The binding site on this putative acetyltransferase from Pseudomonadota poses a mixed chemical problem: nonpolar patches lie among charged side chains and exposed backbone groups. A binder has to cover the former while giving the latter partners to replace the water it displaces.

Target sequence: MRIALADLADPRVRDLVAFHQRAMIAGSPPGLSFALDLSGLQADGVKVWAVEIDGQVAAIGALKRLDAARGEVKSMRTHPDFLRRGLAAALLETIIADAQAQGLSVLSLETGSGPAFEPVLALYRRRGFVNGEAFADYVLTDFNQCLHLRLD

Starting design, a 79-residue minibinder: MTEREKELKEVEEKMEPYLEKGDIKGAFKVMSKIPLTDEEAIKLYKEAKKYLKNKEKPKENLEKLMIIFSNAYSDSNIR

Predicted structure:
């Protein structure tokens, strides 16, 4: 397993990004999918990592810098052929380490609510993310929630 | 074969008519009728993939399966 900054020109990375977008649309209420497209992932202040296993891109995850003190975990997706191998946890640690190296004080994320999201929440809660206020342009609804990890 | 392995094989066989007609949601509902460990769910997913590779519209139906399974069993997905 190798974790590195993603080459967004790599067709294997692009395929998993596109898969993530389609999966978010399919799993979200109409008009409530906010996944970054490829150009959004290339924007200033956004870093993307990929996990490579045996010539395949098995997972992606991103860190979006919101301001001098805050970052957001974005675009986390493990390819379904590689689920339950600890890839998401390894990506999250890489993102946290990079957020700390950037001098960020808080790392935040937004995700859905309900039984389908409990396994997702277990990963982030186990790492120390806790529910809190909406951040950035998010507004809390019955569907979503925002979690935060203090880095300082 | 163990009794559990026979039970999983029966679930796999009940999923096949749904997979054949491209009704991936229907196949997932069959799979969901019994409690499964993560390892068992992944095994059924892999067998469904293998079944679909040799059927009509394999790219489209594999995509549907991967999306449904990823959204149902992922431990990491963030927008």
């Amino acid at each position: 397993m190798r974790i590195a900054l993603a080459d967004l020109a790599d067709p294997r990375v692009r395929d998993l990004v596109a898969f993530h977008q389609r999966a978010m649309i399919a799993g979200s209420p109409p008009g409530l999918s906010f996944a970054l497209d490829l150009s959004g992932l290339q924007a200033d202040g956004v870093k993307v990592w990929a996990v490579e296993i045996d010539g395949q891109v098995a997972a992606i995850g991103a860190l979006k810098r919101l301001d001098a003190a805050r970052g957001e975990v974005k675009s986390m997706r493990t390819h379904p052929d590689f689920l339950r191998r600890g890839l998401a946890a390894a990506l999250l640690e890489t993102i946290i380490a990079d957020a700390q190296a950037q001098g960020l004080s808080v790392l935040s994320l937004e995700t859905g609510s309900g039984p389908a999201f409990e396994p997702v929440l277990a990963l982030y809660r186990r790492r120390g993310f806790v529910n809190g206020e909406a951040f950035a342009d998010y507004v809390l609804t019955d569907f979503n929630q925002c979690l935060h990890l203090r880095l300082d | 074969m163990t009794e559990r392995e026979k039970e999983l094989k029966e679930v796999e066989e009940k999923m096949e008519p749904y997979l054949e007609k491209g009704d991936i949601k229907g196949a997932f509902k069959v799979m969901s009728k019994i409690p499964l460990t993560d390892e068992e769910a992944i095994k059924l997913y892999k067998e469904a993939k293998k079944y679909l590779k040799n059927k009509e519209k394999p790219k489209e139906n594999l995509e549907k399966l991967m999306i449904i399974f990823s959204n149902a069993y992922s431990d990491s997905n963030i927008r």

All structures and outcomes here are computed, and none is measured. At the outset, binder helix 3 lies against the target loop around Asp81, helix 4 crosses target Phe19, Arg22 and Ala23, and the binder's C-terminal tail runs along the target strand carrying Met76. Every substitution is made in the binder, on the best version so far, called the working design.

## Mutant 1: Phe69Ile and Ser76Gly

Phe69 in helix 4 rests on target Leu83, while Ser76 in the tail touches target Ala88 and hydrogen-bonds to Thr78 and Tyr124. Once Phe69Ile and Ser76Gly are made, the binder is predicted to grip the target more tightly than the starting design does.

Ile69 only grazes the target. Gly76 keeps the Tyr124 bond and adds a backbone hydrogen bond with target Val120. Glycine may let the tail settle closer, though either substitution could be responsible. Both enter the working design.

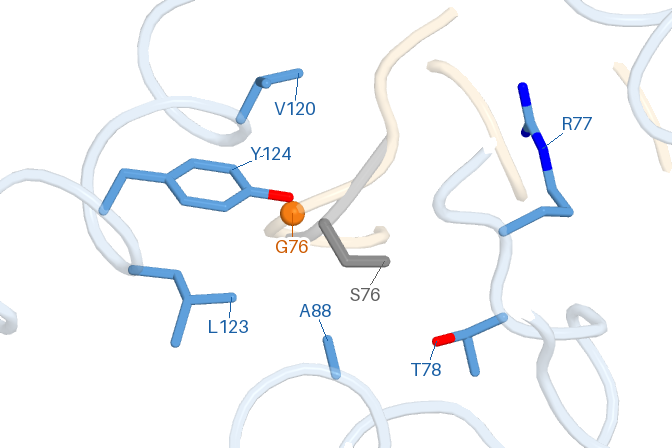
Ser76Gly near target Thr78, Val120 and Tyr124, with the old side chain in gray, the new residue in orange and target residues in blue. These views use one predicted model apiece and draw its polar contacts as dashes; some don't hold up in repeat predictions, and the text doesn't count them.

## Mutant 2: Glu63Arg and Asp75Leu

In the working design, Glu63 of helix 4 forms a salt bridge with target Arg22, and Asp75 of the tail forms one with target Arg126. With Glu63Arg and Asp75Leu in place, predicted binding falls sharply.

The binder can no longer be placed reliably. Removing two charge pairs and setting one arginine against another is a plausible cause. Neither substitution is kept.

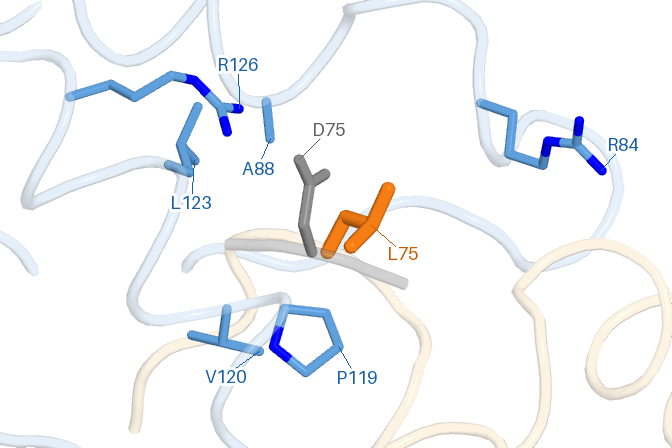
Asp75Leu with target Arg84, Pro119 and Arg126.

## Mutant 3: Ser70Trp and Gly76Leu

Ser70 in helix 4 sits against target Phe19 and Pro80 and hydrogen-bonds to Arg77; the Gly76 backbone bonds to target Val120 and Tyr124. Introduced together, Ser70Trp and Gly76Leu give a computed affinity that is severely compromised.

No dependable bound arrangement emerges, perhaps because one or both positions lack room for a bulky side chain. The pair is dropped.

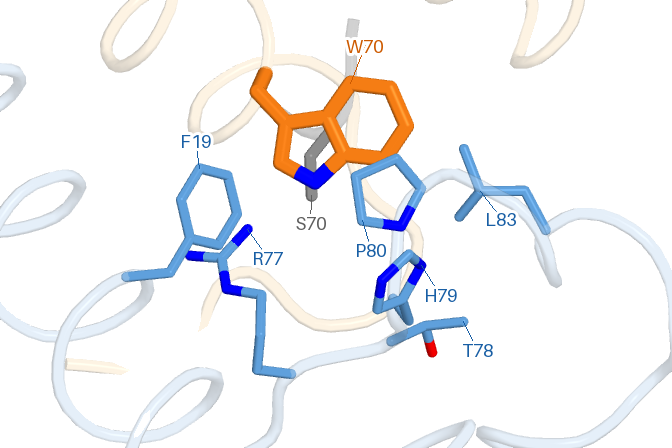
Ser70Trp among target Phe19, Arg77 and Pro80.

## Mutant 4: Met66Arg and Arg79Leu

Met66 in helix 4 covers target Phe19 and Pro80. The terminal Arg79 lies along target Met24, Ser33, Phe34 and Ala35 and pairs with Glu110. Once Met66Arg and Arg79Leu are made, the binder is expected to hold the target far more loosely than the working design does.

Arg66 reaches the same nonpolar patch, but brings a charge to it. Leu79 loses the salt bridge and packs only against target Met24. Either change could be costly, and neither is retained.

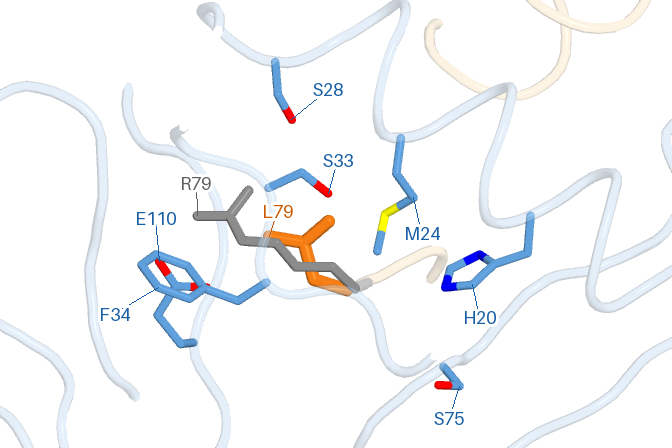
Arg79Leu with target Met24, Phe34 and Glu110.

## Mutant 5: Glu63Trp

Glu63, the helix 4 partner of target Arg22, now changes alone. With Glu63Trp in place, modelled binding drops steeply.

The binder's position on the target becomes uncertain. This suggests that the salt bridge matters, although the bulk of the indole may also interfere. Glu63 stays.

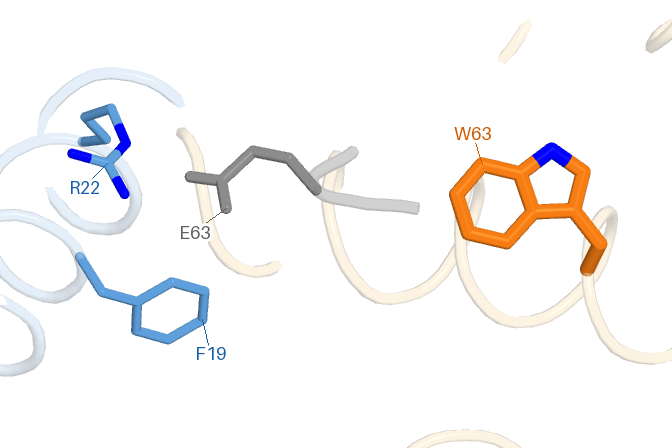
Glu63Trp beside target Phe19 and Arg22, with the mutant laid onto the earlier design's pose.

## Mutant 6: Met66Tyr and Asp75Trp

Met66 contacts target Phe19 and Pro80, and Asp75 pairs with target Arg126. Introduced into the binder, Met66Tyr and Asp75Trp give a predicted affinity that is reduced.

Tyr66 keeps both neighbours, while Trp75 trades the salt bridge for contact with target Pro119. That trade may be unfavorable, or the tyrosine ring may fit less well than flexible methionine. The working design is unchanged.

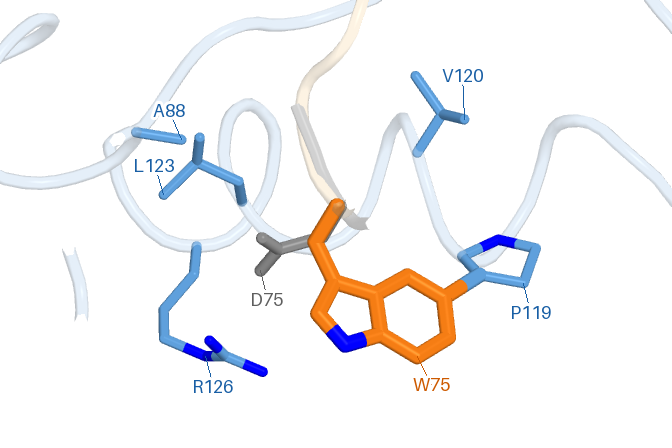
Asp75Trp near target Pro119 and Arg126.

## Mutant 7: Gly76Ser and Ile78Pro

Gly76 bonds to target Val120 and Tyr124. Further along the tail, Ile78 nestles among target Val73, Met76, Leu109 and Tyr124, and its backbone bonds to His20 and Met76. Once Gly76Ser and Ile78Pro are made, the modelled grip is looser than that of the working design.

Ser76 bonds to the backbone of target Thr78 instead, and Pro78 merely brushes target Glu110 and Thr111. The loss of both sets of tail contacts probably explains the decline. Both substitutions are set aside.

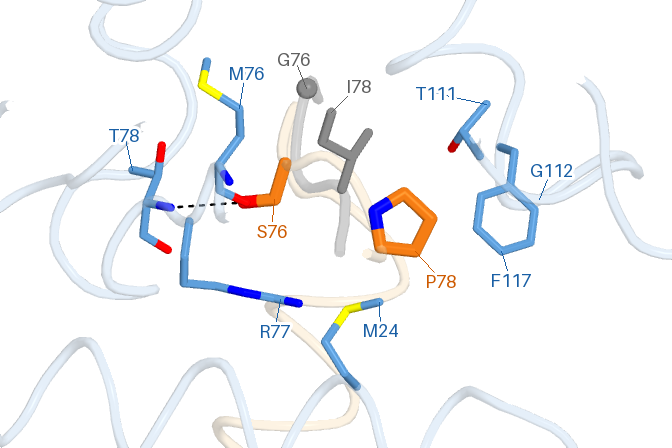
Ile78Pro and Gly76Ser with target Met76, Thr78 and Thr111.

## Mutant 8: Asp38Trp and Arg79Tyr

Asp38 in helix 3 lies against target Arg84, while Arg79 contacts the target's Met24 and Phe34 region and pairs with Glu110. With Asp38Trp and Arg79Tyr in place, computed binding falls a long way.

The complex is too uncertain to read contacts from. Each aromatic replaces a charge that complements its target neighbour, which may account for the loss. Neither is adopted.

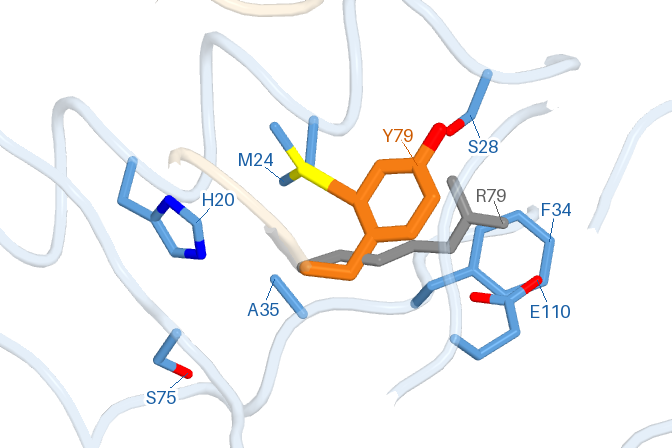
Arg79Tyr among target Met24, Phe34 and Glu110.

## Mutant 9: Ser70Asn

Ser70 touches target Phe19 and Pro80 and bonds to Arg77. Introduced into the binder, Ser70Asn gives a predicted affinity that is compromised.

Asn70 preserves these contacts and adds a hydrogen bond to the backbone of target Thr78, so the contacts do not explain the result. The space may simply suit a smaller residue. Serine remains.

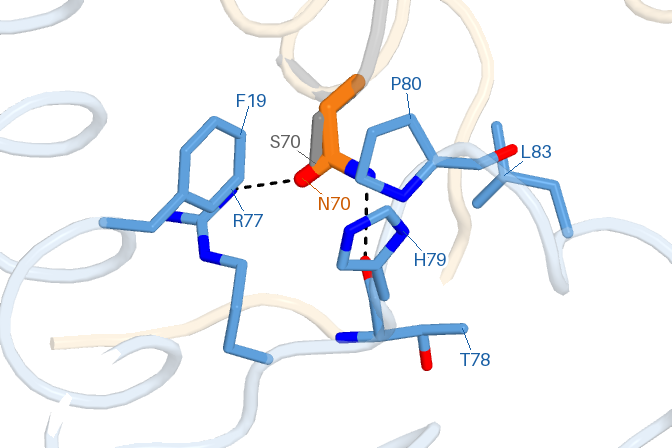
Ser70Asn with target Phe19, Arg77, Thr78 and Pro80.

## Mutant 10: Ile67Tyr

Ile67 in helix 4 fits against Phe19, Arg22 and Ala23 on a target helix. Once Ile67Tyr is made, the binder is predicted to grip much more loosely than the working design does.

Tyr67 keeps those neighbours and hydrogen-bonds to Arg22. However, binder Ser70 loses target Arg77 and Pro80, and binder Arg79 loses target Phe34. The larger ring seems to shift the binder out of place, and Ile67 is retained.

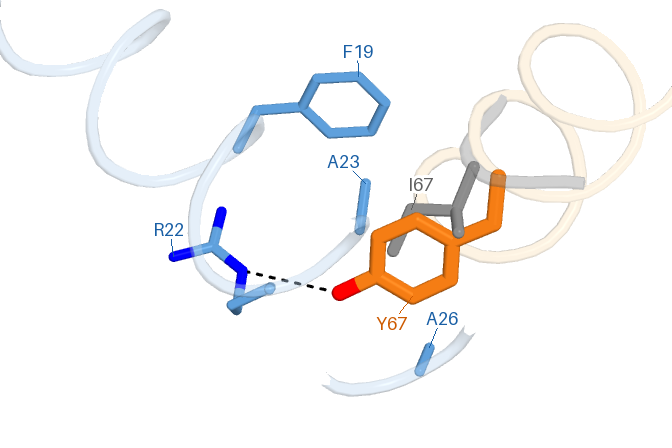
Ile67Tyr against target Phe19, Arg22 and Ala23.

## Mutant 11: Tyr45Leu

Tyr45 in helix 3 leans on target Pro80 and hydrogen-bonds to Asp81. With Tyr45Leu in place, predicted binding falls.

Leu45 makes no lasting contact with the target, presumably because it has neither the reach nor the hydroxyl of tyrosine. Tyr45 stays.

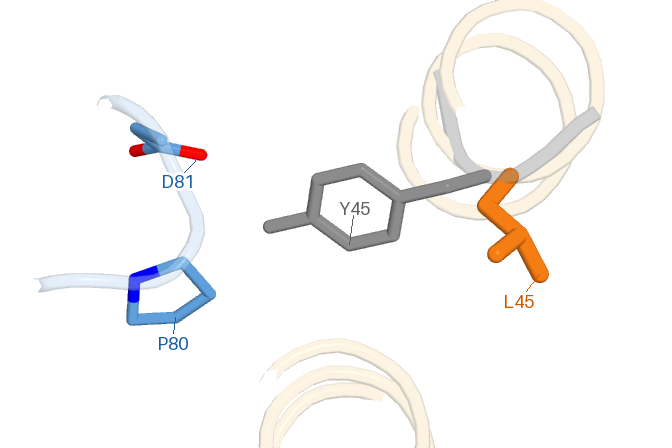
Tyr45Leu beside target Pro80 and Asp81.

## Mutant 12: Ile42Val and Met66Phe

Ile42 in helix 3 touches target Leu83 and Arg84, and Met66 covers target Phe19 and Pro80. Introduced together, Ile42Val and Met66Phe give a modelled affinity that is greatly reduced.

Both new residues keep the same partners, leaving no obvious cause. A shorter side chain at 42 or a rigid ring at 66 may fit less closely. The pair is discarded.

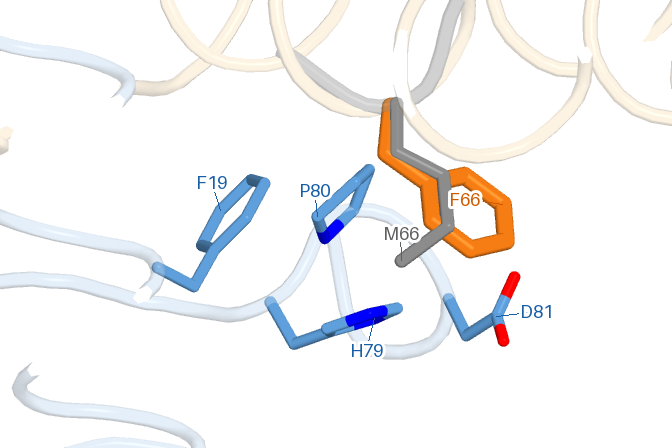
Met66Phe with target Phe19, His79 and Pro80.

## Mutant 13: Lys43Glu and Ile78Pro

Lys43 in helix 3 has no regular target partner. Ile78 fills the pocket around target Leu109, with backbone bonds to target His20 and Met76. Once Lys43Glu and Ile78Pro are made, the expected grip is weaker than the working design's.

Glu43 also stays clear of the target. Pro78 occupies the pocket this time, but both backbone bonds are gone. Proline lacks an amide hydrogen and constrains the chain, a likely liability in both mutants that carry it, although neither isolates it. Nothing is carried forward.

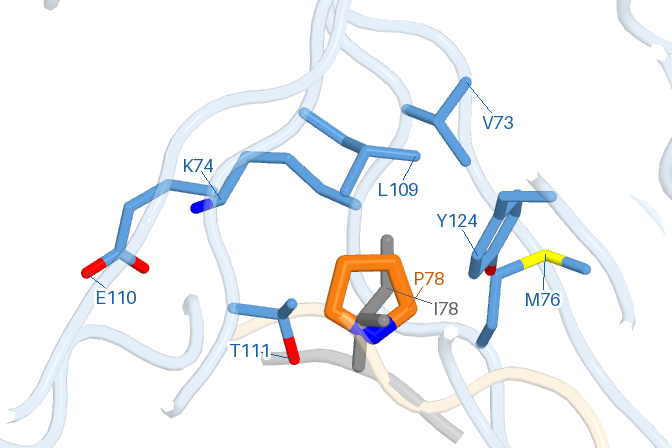
Ile78Pro among target Val73, Met76, Leu109 and Tyr124.

## Mutant 14: Ser74Gly

Ser74, where the tail leaves helix 4, makes only glancing contact with target Thr78 and Leu83. With Ser74Gly in place, predicted binding rises.

Gly74 just skims Leu83, and binder Asn77 and Arg79 lose hydrogen bonds to the backbones of target Thr78 and Ser75, respectively. The contacts therefore do not account for the gain; glycine may ease the turn into the tail. Ser74Gly joins the working design.

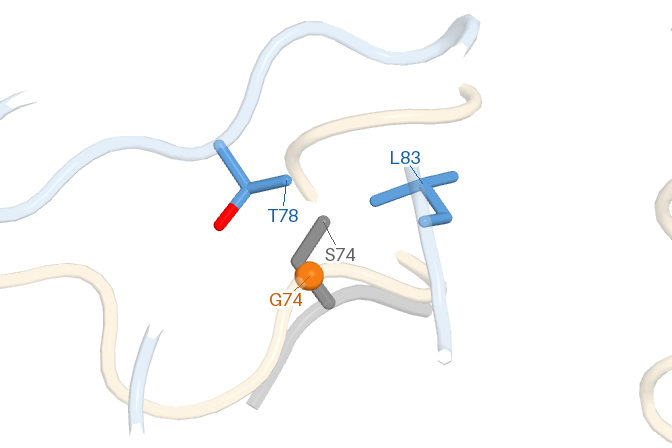
Ser74Gly near target Thr78 and Leu83.

## Mutant 15: Ile78Val

Ile78 contacts target Val73, Met76, Leu109 and Tyr124, and its backbone bonds to His20, Ser75 and Met76. Introduced into the binder, Ile78Val gives a computed affinity that is essentially conserved.

Val78 gives up target Val73 and Leu109, picks up Lys74 and keeps the backbone bonds. A smaller branched residue appears acceptable while that pairing survives. The working design keeps isoleucine.

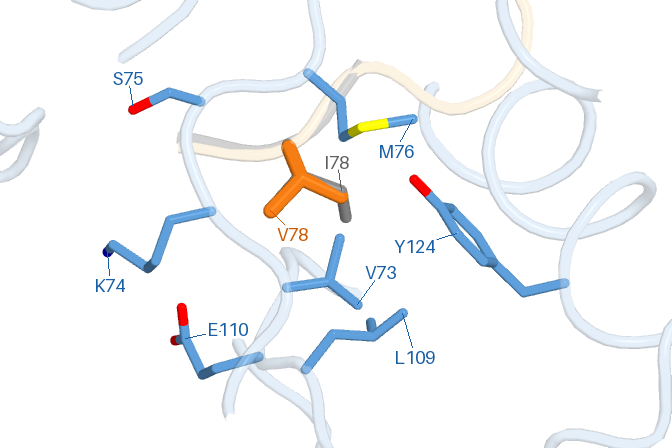
Ile78Val with target Lys74, Ser75, Met76 and Tyr124.

## Mutant 16: Ile69Asp and Asn71Glu

In helix 4, Ile69 lightly touches target Pro80 and Leu83, while Asn71 hydrogen-bonds to target Arg77 and the Ala23 backbone. Once Ile69Asp and Asn71Glu are made, the binder is predicted to hold on far more loosely than the working design does.

No trustworthy complex results. Glutamate cannot donate a hydrogen bond to a backbone carbonyl, and aspartate would put charge beside nonpolar residues, so either may be at fault. Both are dropped.

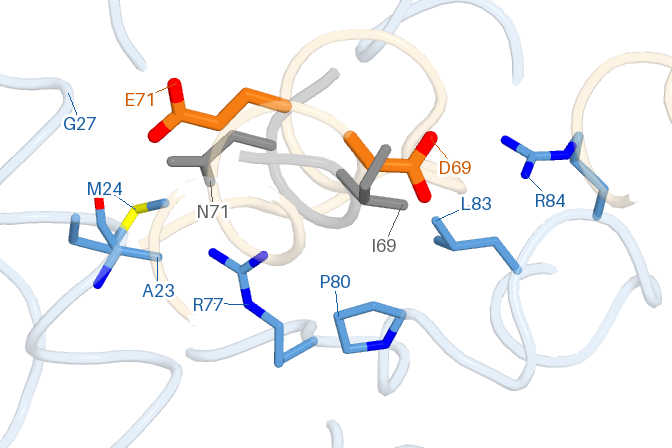
Asn71Glu and Ile69Asp with target Ala23, Arg77, Pro80 and Leu83.

## Mutant 17: Asn77Trp

Asn77 in the binder's tail rests against target Arg77. With Asn77Trp in place, modelled binding stays about level.

Trp77 additionally reaches target Met24, Phe117 and Val120. The cost of accommodating the ring may offset the extra packing. The substitution is not adopted.

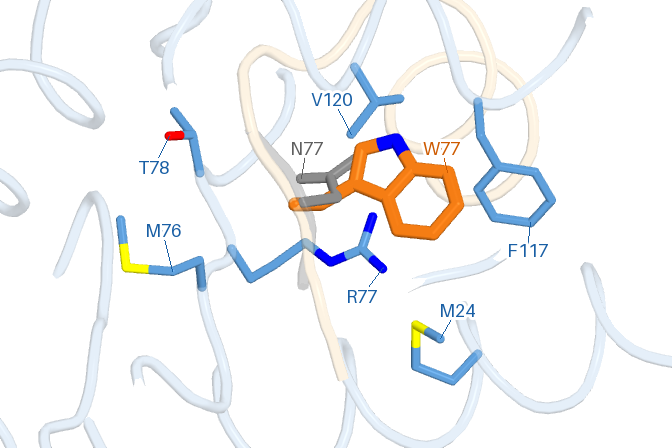
Asn77Trp among target Met24, Arg77, Phe117 and Val120.

## Mutant 18: Asp38Glu

Asp38 in helix 3 forms a salt bridge with target Arg84 in the working design. Introduced into the binder, Asp38Glu leaves the predicted affinity roughly unchanged.

Glu38 still touches Arg84 but without the bridge. Elsewhere, binder Asp75 regains its pairing with target Arg126 and the tail's hydrogen bonds rearrange, possibly in compensation. Asp38 is kept.

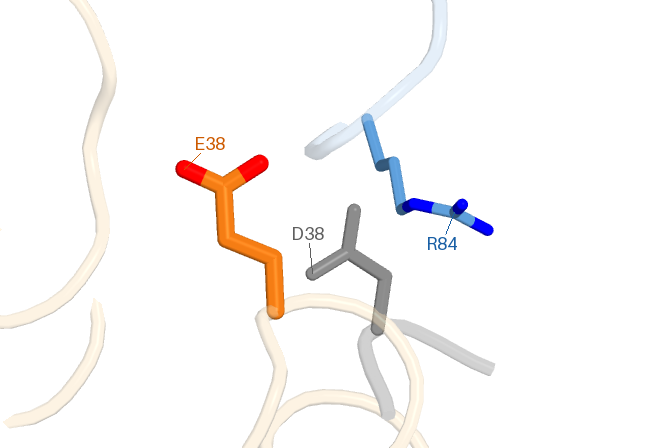
Asp38Glu beside target Arg84.

## The final design

The best design is mutant 14, which carries Phe69Ile, Ser74Gly and Ser76Gly and is predicted to bind far better than the starting design, with a confidently modelled interface.

Final sequence: MTEREKELKEVEEKMEPYLEKGDIKGAFKVMSKIPLTDEEAIKLYKEAKKYLKNKEKPKENLEKLMIIISNAYGDGNIR

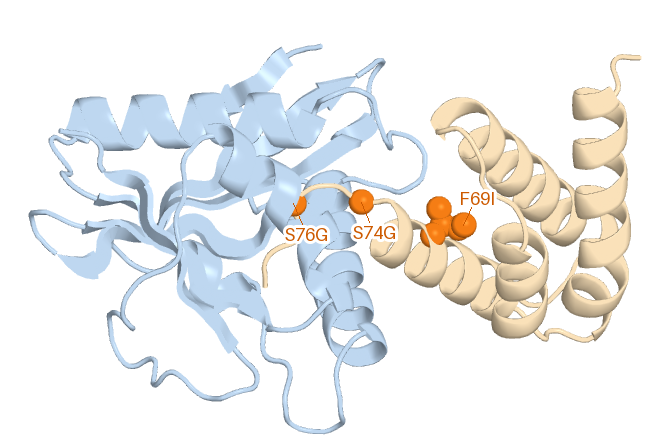
The whole final complex, with the target in pale blue, the binder in pale orange and the side chains that differ from the start as orange spheres.

## What the target wants

On helix 4, the predictions favor moderately sized nonpolar residues, Met66 and Ile67, over target Phe19, with a small Ser70 and the amide of Asn71 bonding to target Arg77, and acidic Glu63 facing target Arg22. On helix 3, they favor the ring and hydroxyl of Tyr45 at target Pro80 and Asp81. Binder Ile42 and an acid at 38 sit against target Arg84, while binder Lys49, never varied, pairs with target Asp81.

In the tail, they favor glycine at 74 and probably at 76, whose benefit is not separated from that of Ile69. Position 78 suits isoleucine or valine, with its backbone paired to the target strand, and Arg79 supplies both packing and a charge for target Glu110.

The predictions argue against large aromatics at binder positions 63 and 67 and against enlarging Ser70. On the weaker evidence of paired substitutions, they also disfavor rings or arginine at 66, proline at 78, acids at 69 and 71, and removing the charge at 75 or 79. Extra contacts alone do not raise predicted affinity here: both gains come from mutants with smaller side chains.